# Side-chain preferences at the sheet of a DUF4402 protein

A tyrosine, flanked by a phenylalanine and by smaller side chains, lay at the heart of the strand surface that the binder covered. The target was a DUF4402 domain-containing protein from Luteolibacter yonseiensis, and the starting design was a 94-residue minibinder.

Target sequence: MKTITLVRLAIYASLLIGPVHAAGPAGKRFGGFAAKQTFSFRVQDRQAFESKGSATVQTFQIPTGVPKFGIGQKVKFTIGKNGQLQGPGFSLPLEQGNNGYNQYLTQATPKNPTPDTALLTKTSSGKARQVALYFFHGKKPGSRHSVTYLLK

Starting design: MKISQIMIAVIDRDNDISLFRTPLDGDRVIFELSLGDNEIVTEIDIGNDSAEEIARKAAEAMAKHFSPGTRLVFLIIAEEDGTIYNIEKTVERR

Co-folded model of the target and the binder:
């Protein structure tokens, strides 16, 4: 079993994927994508869970403040000027990327200790393929609510 | 450790994503995944395991359902301080 572990923003020594070729002014790439690049996907699945005692149970309720997308809805994503994955009601900084996928993660704060996240997978040619979005709501154990979207 | 959330994405060799449903029940995580017409259900006890141990147990329990080269991407969030453990496990040949 092969393991790759990253804890928070644990820093790693630079990884050289290959040389950036001569002086061409190719725009900066963020996990293989340029700022202002867009792509659209349709919601394939939506899962939501809410706390009930010491357990979580499936629900159809989407909390206020979490983007509400319907099954089949087309969602447009834009790469922000600093590489963020942006869409309706969210902007998720790039955490890390590799040839297969990028991970995006909001910054945890004292007011929002459970960050939102996303995975963006890539085709073999590096184009955007599929997105999973994870939204978390609630500040305390026993009051958590999670909403997950899968889009392709 | 106590976790507030665990998320598991399955990324196959073609980079298609499948998502486990991961309800918590006290010290137990229930992993549920629909693949076509099949339903995979696996449970593990978390106890006092570290995030790495949770991911290892889960990956070992799930590996038989996936082809070699499949990646299991875990996002495990600590309840105490919100620390995020981002762990990838790759299914190896048996």
């Amino acid at each position: 079993m092969k393991t790759i572990t990253l804890v928070r923003l644990a820093i790693y020594a630079s990884l050289l994927i290959g040389p950036v070729h001569a002086a061409g002014p190719a725009g900066k790439r963020f996990g293989g994508f340029a700022a202002k690049q867009t792509f659209s996907f349709r919601v394939q699945d939506r899962q939501a869970f809410e706390s009930k005692g010491s357990a979580t149970v499936q629900t159809f309720q989407i909390p206020t403040g979490v983007p509400k997308f319907g099954i089949g809805q087309k969602v447009k994503f834009t790469i922000g000027k600093n590489g963020q994955l942006q869409g309706p009601g969210f902007s998720l900084p790039l955490e890390q990327g590799n040839n297969g996928y990028n991970q995006y993660l909001t910054q945890a704060t004292p007011k929002n200790p459970t960050p939102d996240t996303a995975l963006l997978t890539k085709t073999s040619s590096g184009k955007a393929r599929q997105v999973a979005l994870y939204f978390f709501h609630g500040k305390k154990p026993g009051s958590r609510h999670s909403v997950t979207y899968l889009l392709k | 450790m106590k976790i507030s959330q665990i998320m598991i994405a399955v990324i196959d060799r073609d980079n298609d994503i499948s998502l486990f449903r991961t309800p918590l029940d006290g010290d137990r995580v229930i992993f549920e995944l629909s693949l076509g017409d099949n339903e995979i259900v696996t449970e593990i006890d978390i106890g006092n395991d570290s995030a790495e141990e949770i991911a290892r147990k889960a990956a070992e329990a799930m590996a038989k359902h996936f082809s070699p080269g499949t990646r299991l991407v875990f996002l495990i969030i600590a309840e105490e301080d919100g620390t995020i453990y981002n762990i990838e496990k790759t299914v190896e040949r048996r």

All structures and outcomes described here were computed, and none was checked by experiment. Each mutant was made from the incumbent, the best binder so far, and compared with it.

## The sheet and its margins

R21L replaced a binder arginine that rested on target F49. The mutant ranked worse. Leucine kept F49 and reached target T148, but binder P23 lost F49 and binder M7 lost target F136, suggesting that the branched side chain disturbed neighbouring packing.

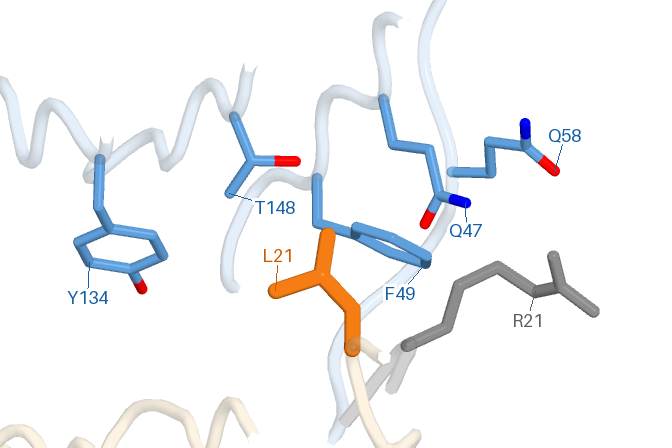
R21L beside target F49 and T148, with the old side chain gray, the new one orange and target residues blue. In every panel, a dashed line is a polar contact in that particular model; only those that persist from model to model count as bonds in the text.

In Q5E+N15G+I17L, the glutamine had touched target F136, the asparagine G100, T121 and K122, and the isoleucine a patch including T121, A132 and L150. The ranking hardly moved. In a shifted pose, glutamate hydrogen-bonded to target S146, glycine kept the backbone bond to T121, and leucine covered much of the isoleucine's patch, apparently an even exchange.

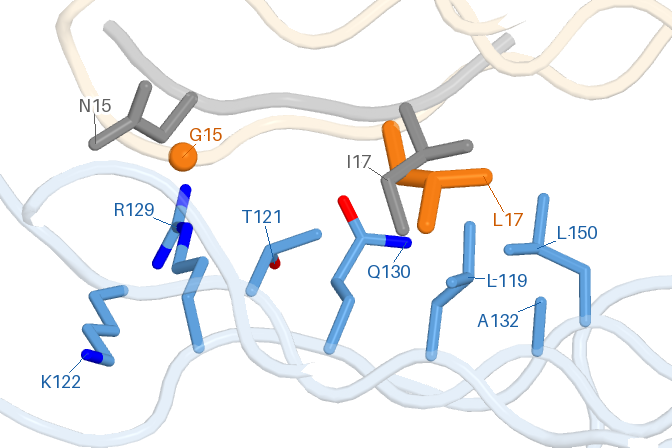
I17L and N15G near target T121, K122, Q130 and L150.

R21A cut back the arginine lying against target F49. The calculation was essentially indifferent. Alanine only grazed target Q47 and F49, so the arginine seemed dispensable, and the earlier penalty probably came from introducing leucine.

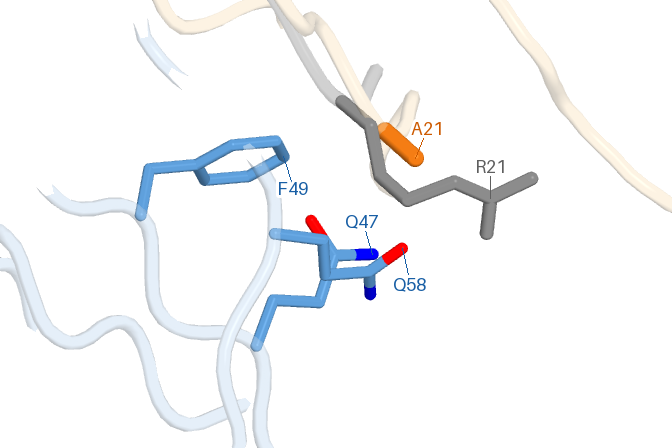
R21A with target Q47, F49 and Q58.

I11V+E52R+A59P altered an isoleucine contacting target Y101 and T121, along with helix residues that met target T5 and M1. This mutant ranked level with the incumbent. The pose shifted, valine made only slight contact and both helix positions disengaged, implying that the original contacts were replaceable.

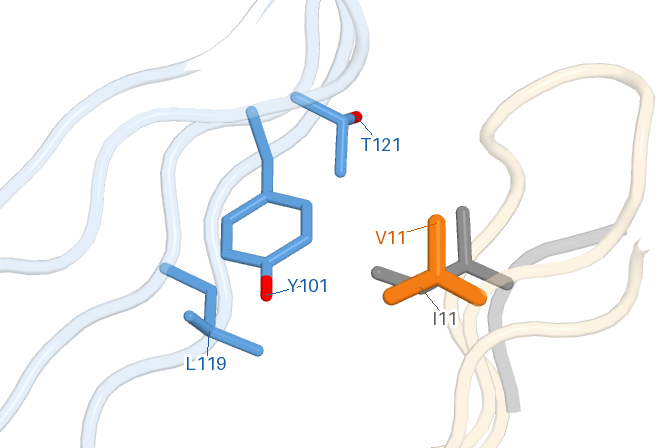
I11V facing target Y101, L119 and T121.

A9E put a charge where alanine had brushed target L119 and Y134. The modelled interface deteriorated sharply. Glutamate pressed against both residues and displaced the binder, probably because a carboxylate was too large and polar for this hydrophobic space.

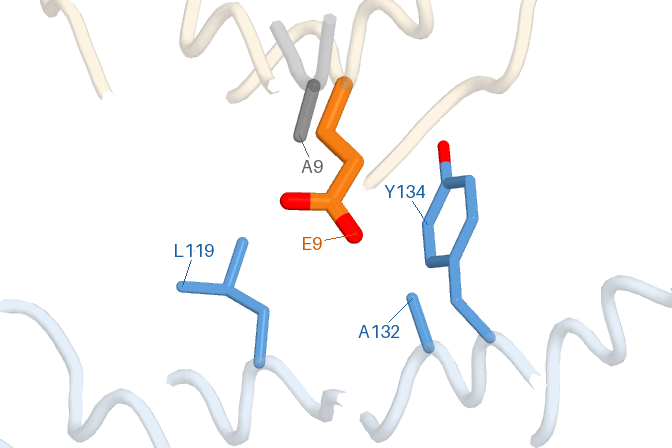
A9E against target L119, A132 and Y134.

P23L+D25T+G26T changed an edge where proline touched target F49, aspartate skimmed S54 and A55, and glycine paired with the S54 backbone. No clear difference resulted. Leucine moved to target T56 and the glycine's backbone bond disappeared, suggesting some tolerance along this edge.

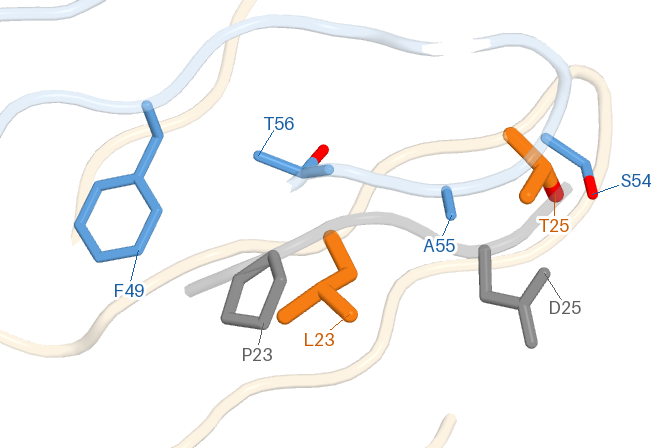
P23L and D25T alongside target F49, S54, A55 and T56.

I17R replaced the isoleucine nestled among target T121, Q130, V131, A132 and L150. It was strongly disfavored by the calculation. No reliable pose emerged, although a long, charged side chain would plausibly fit this largely nonpolar patch badly.

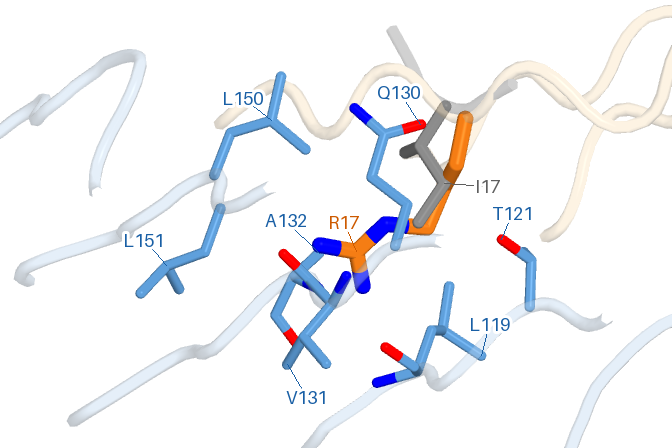
I17R overlaid on the incumbent's pose, among target T121, Q130, A132 and L150.

E52A removed the helix glutamate that hydrogen-bonded to target T5. The modelled interaction stayed much as it was. Alanine found no lasting contact, so that bond probably contributed little. The starting design remained the incumbent.

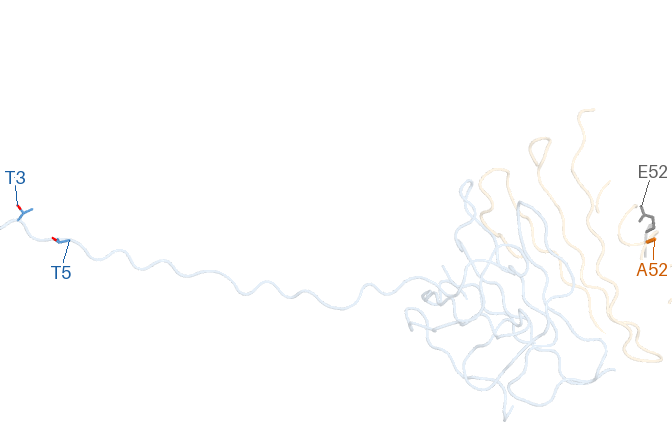
E52A near target T3 and T5.

## The aromatic cleft and neighbouring strands

Q5F exchanged the glutamine lying on target F136 for an aromatic ring. The modelled interface improved, and this mutant became the incumbent. Phenylalanine reached target F49, T56, R144, H145 and S146 while retaining F136, and binder E79 gained a salt bridge to R144. The ring apparently filled a cleft that glutamine had left largely empty.

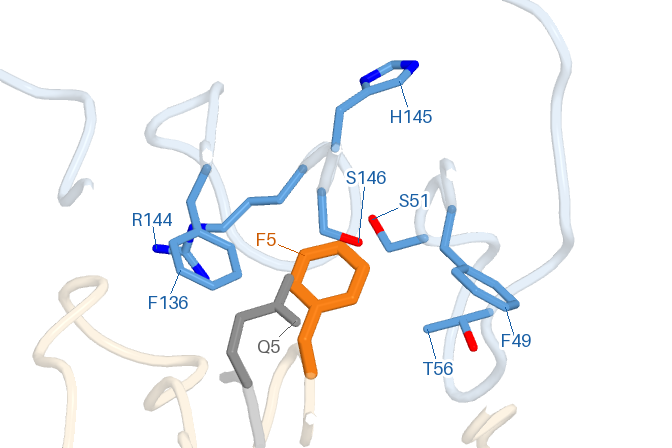
Q5F among target F49, T56, F136, R144, H145 and S146.

F5Y+E80L+E88I altered that ring, a glutamate grazing target R144, and another hydrogen-bonded to target Y101. The combination ranked far worse. In a shifted pose, tyrosine retained only target F136 and S146, leucine was disengaged, and isoleucine touched Y101 and Q103 without the hydrogen bond. Either a poorly accommodated hydroxyl or the missing glutamates could have been responsible.

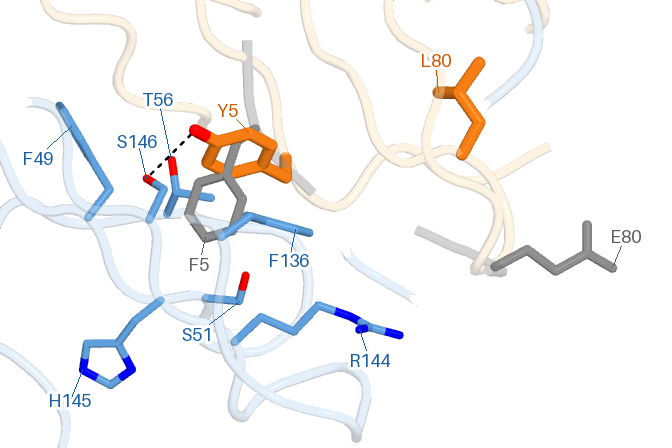
F5Y and E80L with target F49, F136, R144 and S146.

P23L, now alone, replaced the proline resting on target F49. The modelled interaction became much weaker. Leucine again went to target T56, while the binder shifted and its F5 lost T56, R144 and H145. Because P23L had been tolerated in a combination that retained Q5, competition with the new ring was a plausible cause.

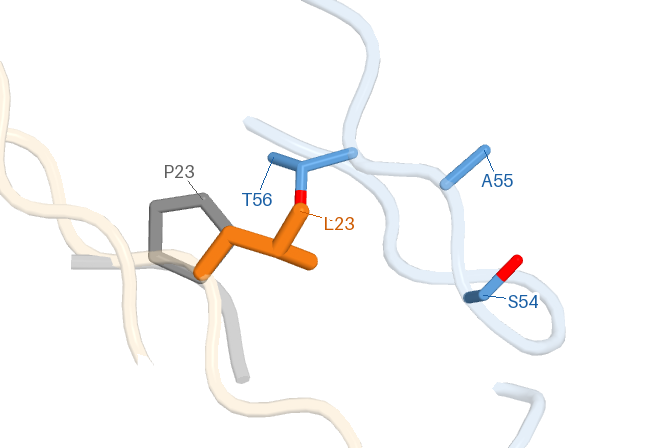
P23L near target S54, A55 and T56, with the incumbent overlaid on the mutant's pose.

F5Q+I17L+A78S changed the ring in the cleft, the isoleucine on target T121 and L150, and an alanine just reaching target R144. The calculation disfavored it heavily. Glutamine contacted only target Y134 and F136, leucine preserved the isoleucine's contacts, and serine had no stable partner. Emptying the cleft was the likeliest cost, though the other mutations may have contributed.

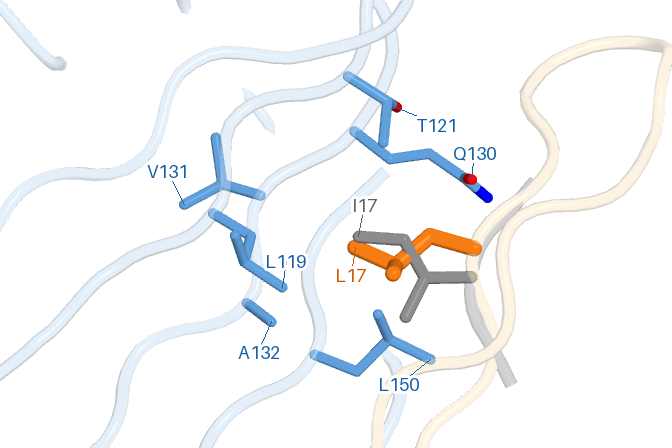
I17L surrounded by target T121, Q130, V131, A132 and L150.

I17V+F20L+E79I shortened the same isoleucine, replaced a phenylalanine skimming target Q47, and removed the glutamate that held target P141, G142 and R144. A far worse ranking followed. The binder adopted a different pose, with its V17 near target L6, its L20 free and its I79 on target Y101, L119 and T121. Disturbing separate anchors together may have made the original arrangement untenable.

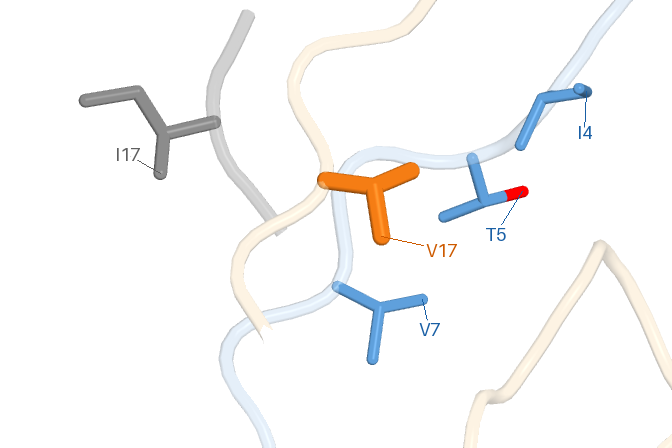
I17V near target I4, T5 and V7, with the incumbent overlaid on the mutant's pose.

## The asparagine turn and the central strands

In N15G+P23F+I77V, the asparagine had contacted target G100, T121 and K122, the proline F49, and the isoleucine F136. This mutant was favored by the calculation and became the incumbent. Glycine kept the backbone bond to T121, phenylalanine lay on F49, and valine stayed on F136. Binder F5 also gained target E50 and S51, and binder R71 hydrogen-bonded to target N98. These indirect gains might explain the result, but no single mutation could be credited.

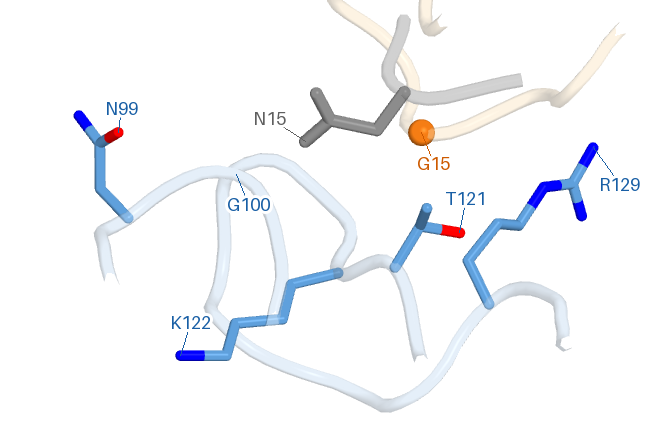
N15G beside target N99, G100, T121 and K122.

R71L removed the arginine that hydrogen-bonded to target N98 and N99 and leaned on Y101. The modelled interface deteriorated greatly. Leucine made no persistent contact, presumably because it lacked both the reach and the hydrogen-bond donors suited to this polar turn.

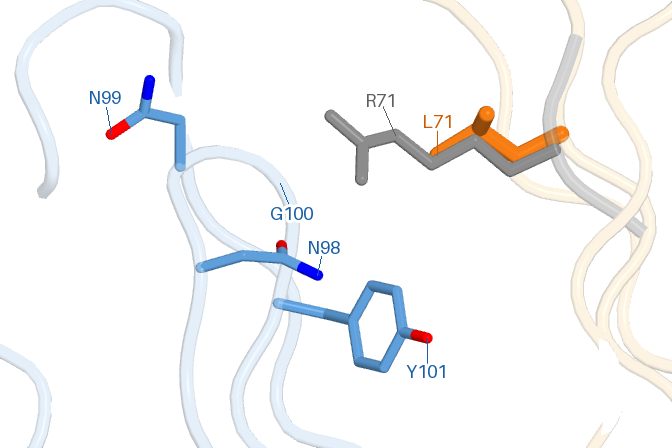
R71L facing target N98, N99, G100 and Y101.

M7H+T83I+N86V altered a methionine on target Y134 and F136, a threonine grazing Q107 and A108, and an asparagine hydrogen-bonded to Q103. The ranking was about the same. Histidine kept both aromatic partners and bonded to target S146, isoleucine remained peripheral, and valine met target L105, P115 and F136. Binder F5 lost F136, so gains and losses may have cancelled.

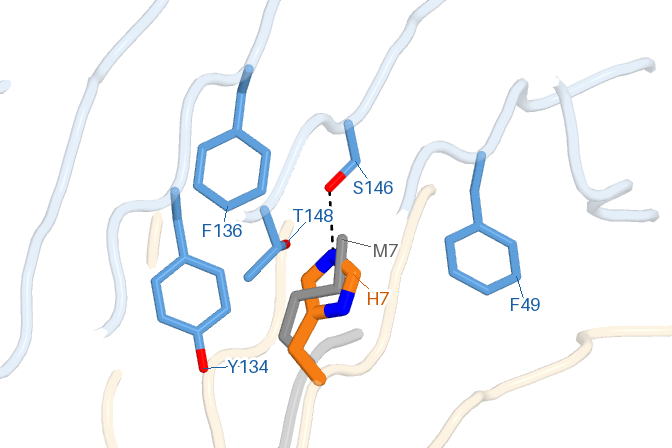
M7H with target Y134, F136 and S146.

N86V alone replaced the amide bonded to target Q103. The modelled interaction was neither clearly stronger nor weaker. Valine touched target L6 and Q103 and paired with the backbone of V7, which perhaps compensated for the lost bond.

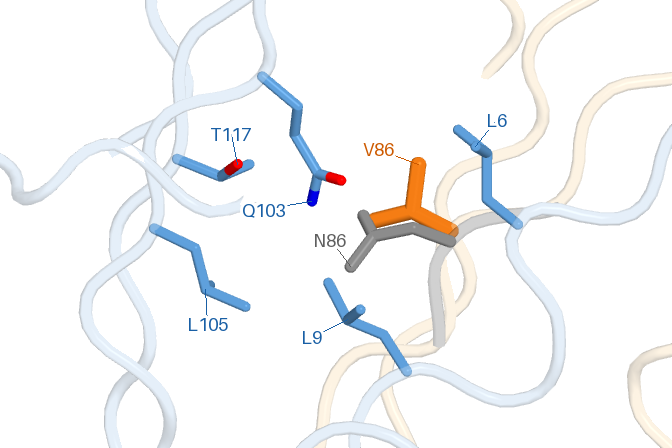
N86V near target L6, Q103 and L105.

I17Y introduced a large ring where isoleucine contacted target T121, Q130, V131 and L150. It ranked far worse. The binder could not be placed with confidence, so contacts offered no explanation, but tyrosine was probably too bulky for a patch that had accommodated leucine.

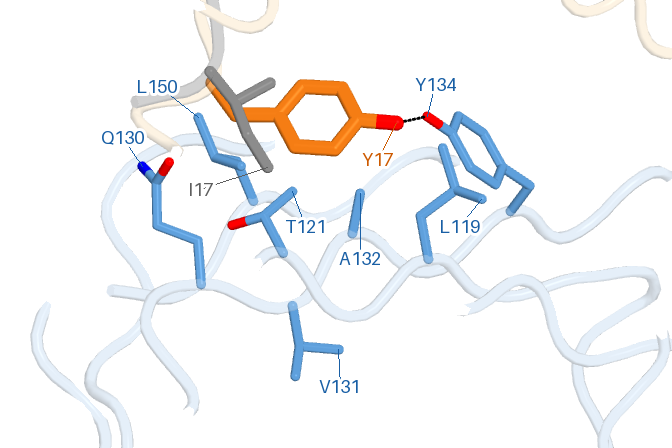
I17Y among target T121, Q130, Y134 and L150.

## The interface as a whole

The best design carried Q5F+N15G+P23F+I77V. It ranked far better than the starting design, and its interface was predicted with confidence.

Final design: MKISFIMIAVIDRDGDISLFRTFLDGDRVIFELSLGDNEIVTEIDIGNDSAEEIARKAAEAMAKHFSPGTRLVFLIVAEEDGTIYNIEKTVERR

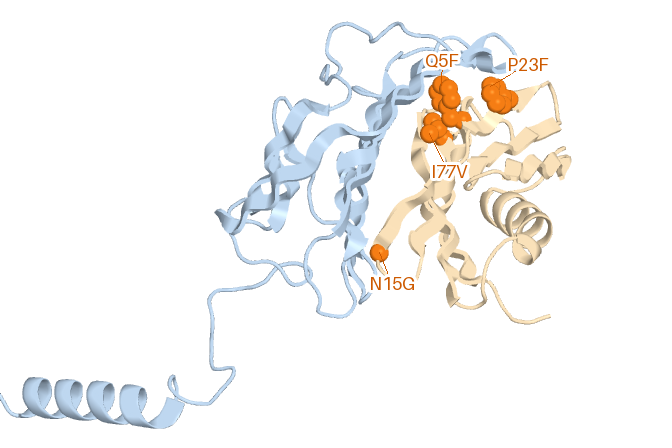
The final complex, with the target pale blue, the binder pale orange and side chains that differ from the start as orange spheres.

The predictions favored phenylalanine at binder position 5, filling the cleft between target F49 and F136, and a medium-sized aliphatic residue at position 17, against target T121 and L150. Arginine was preferred to leucine at binder position 71, where it reached target N98 and N99. Binder G15, F23 and V77 were favored as a set. Glutamates at binder positions 79 and 88 appeared worth keeping for target R144 and Y101, although neither was mutated alone.

The calculation tolerated alanine at binder positions 21 and 52 and valine at 86. It argued against glutamate at 9, arginine or tyrosine at 17, leucine at 21 and, once phenylalanine occupied the cleft, leucine at 23.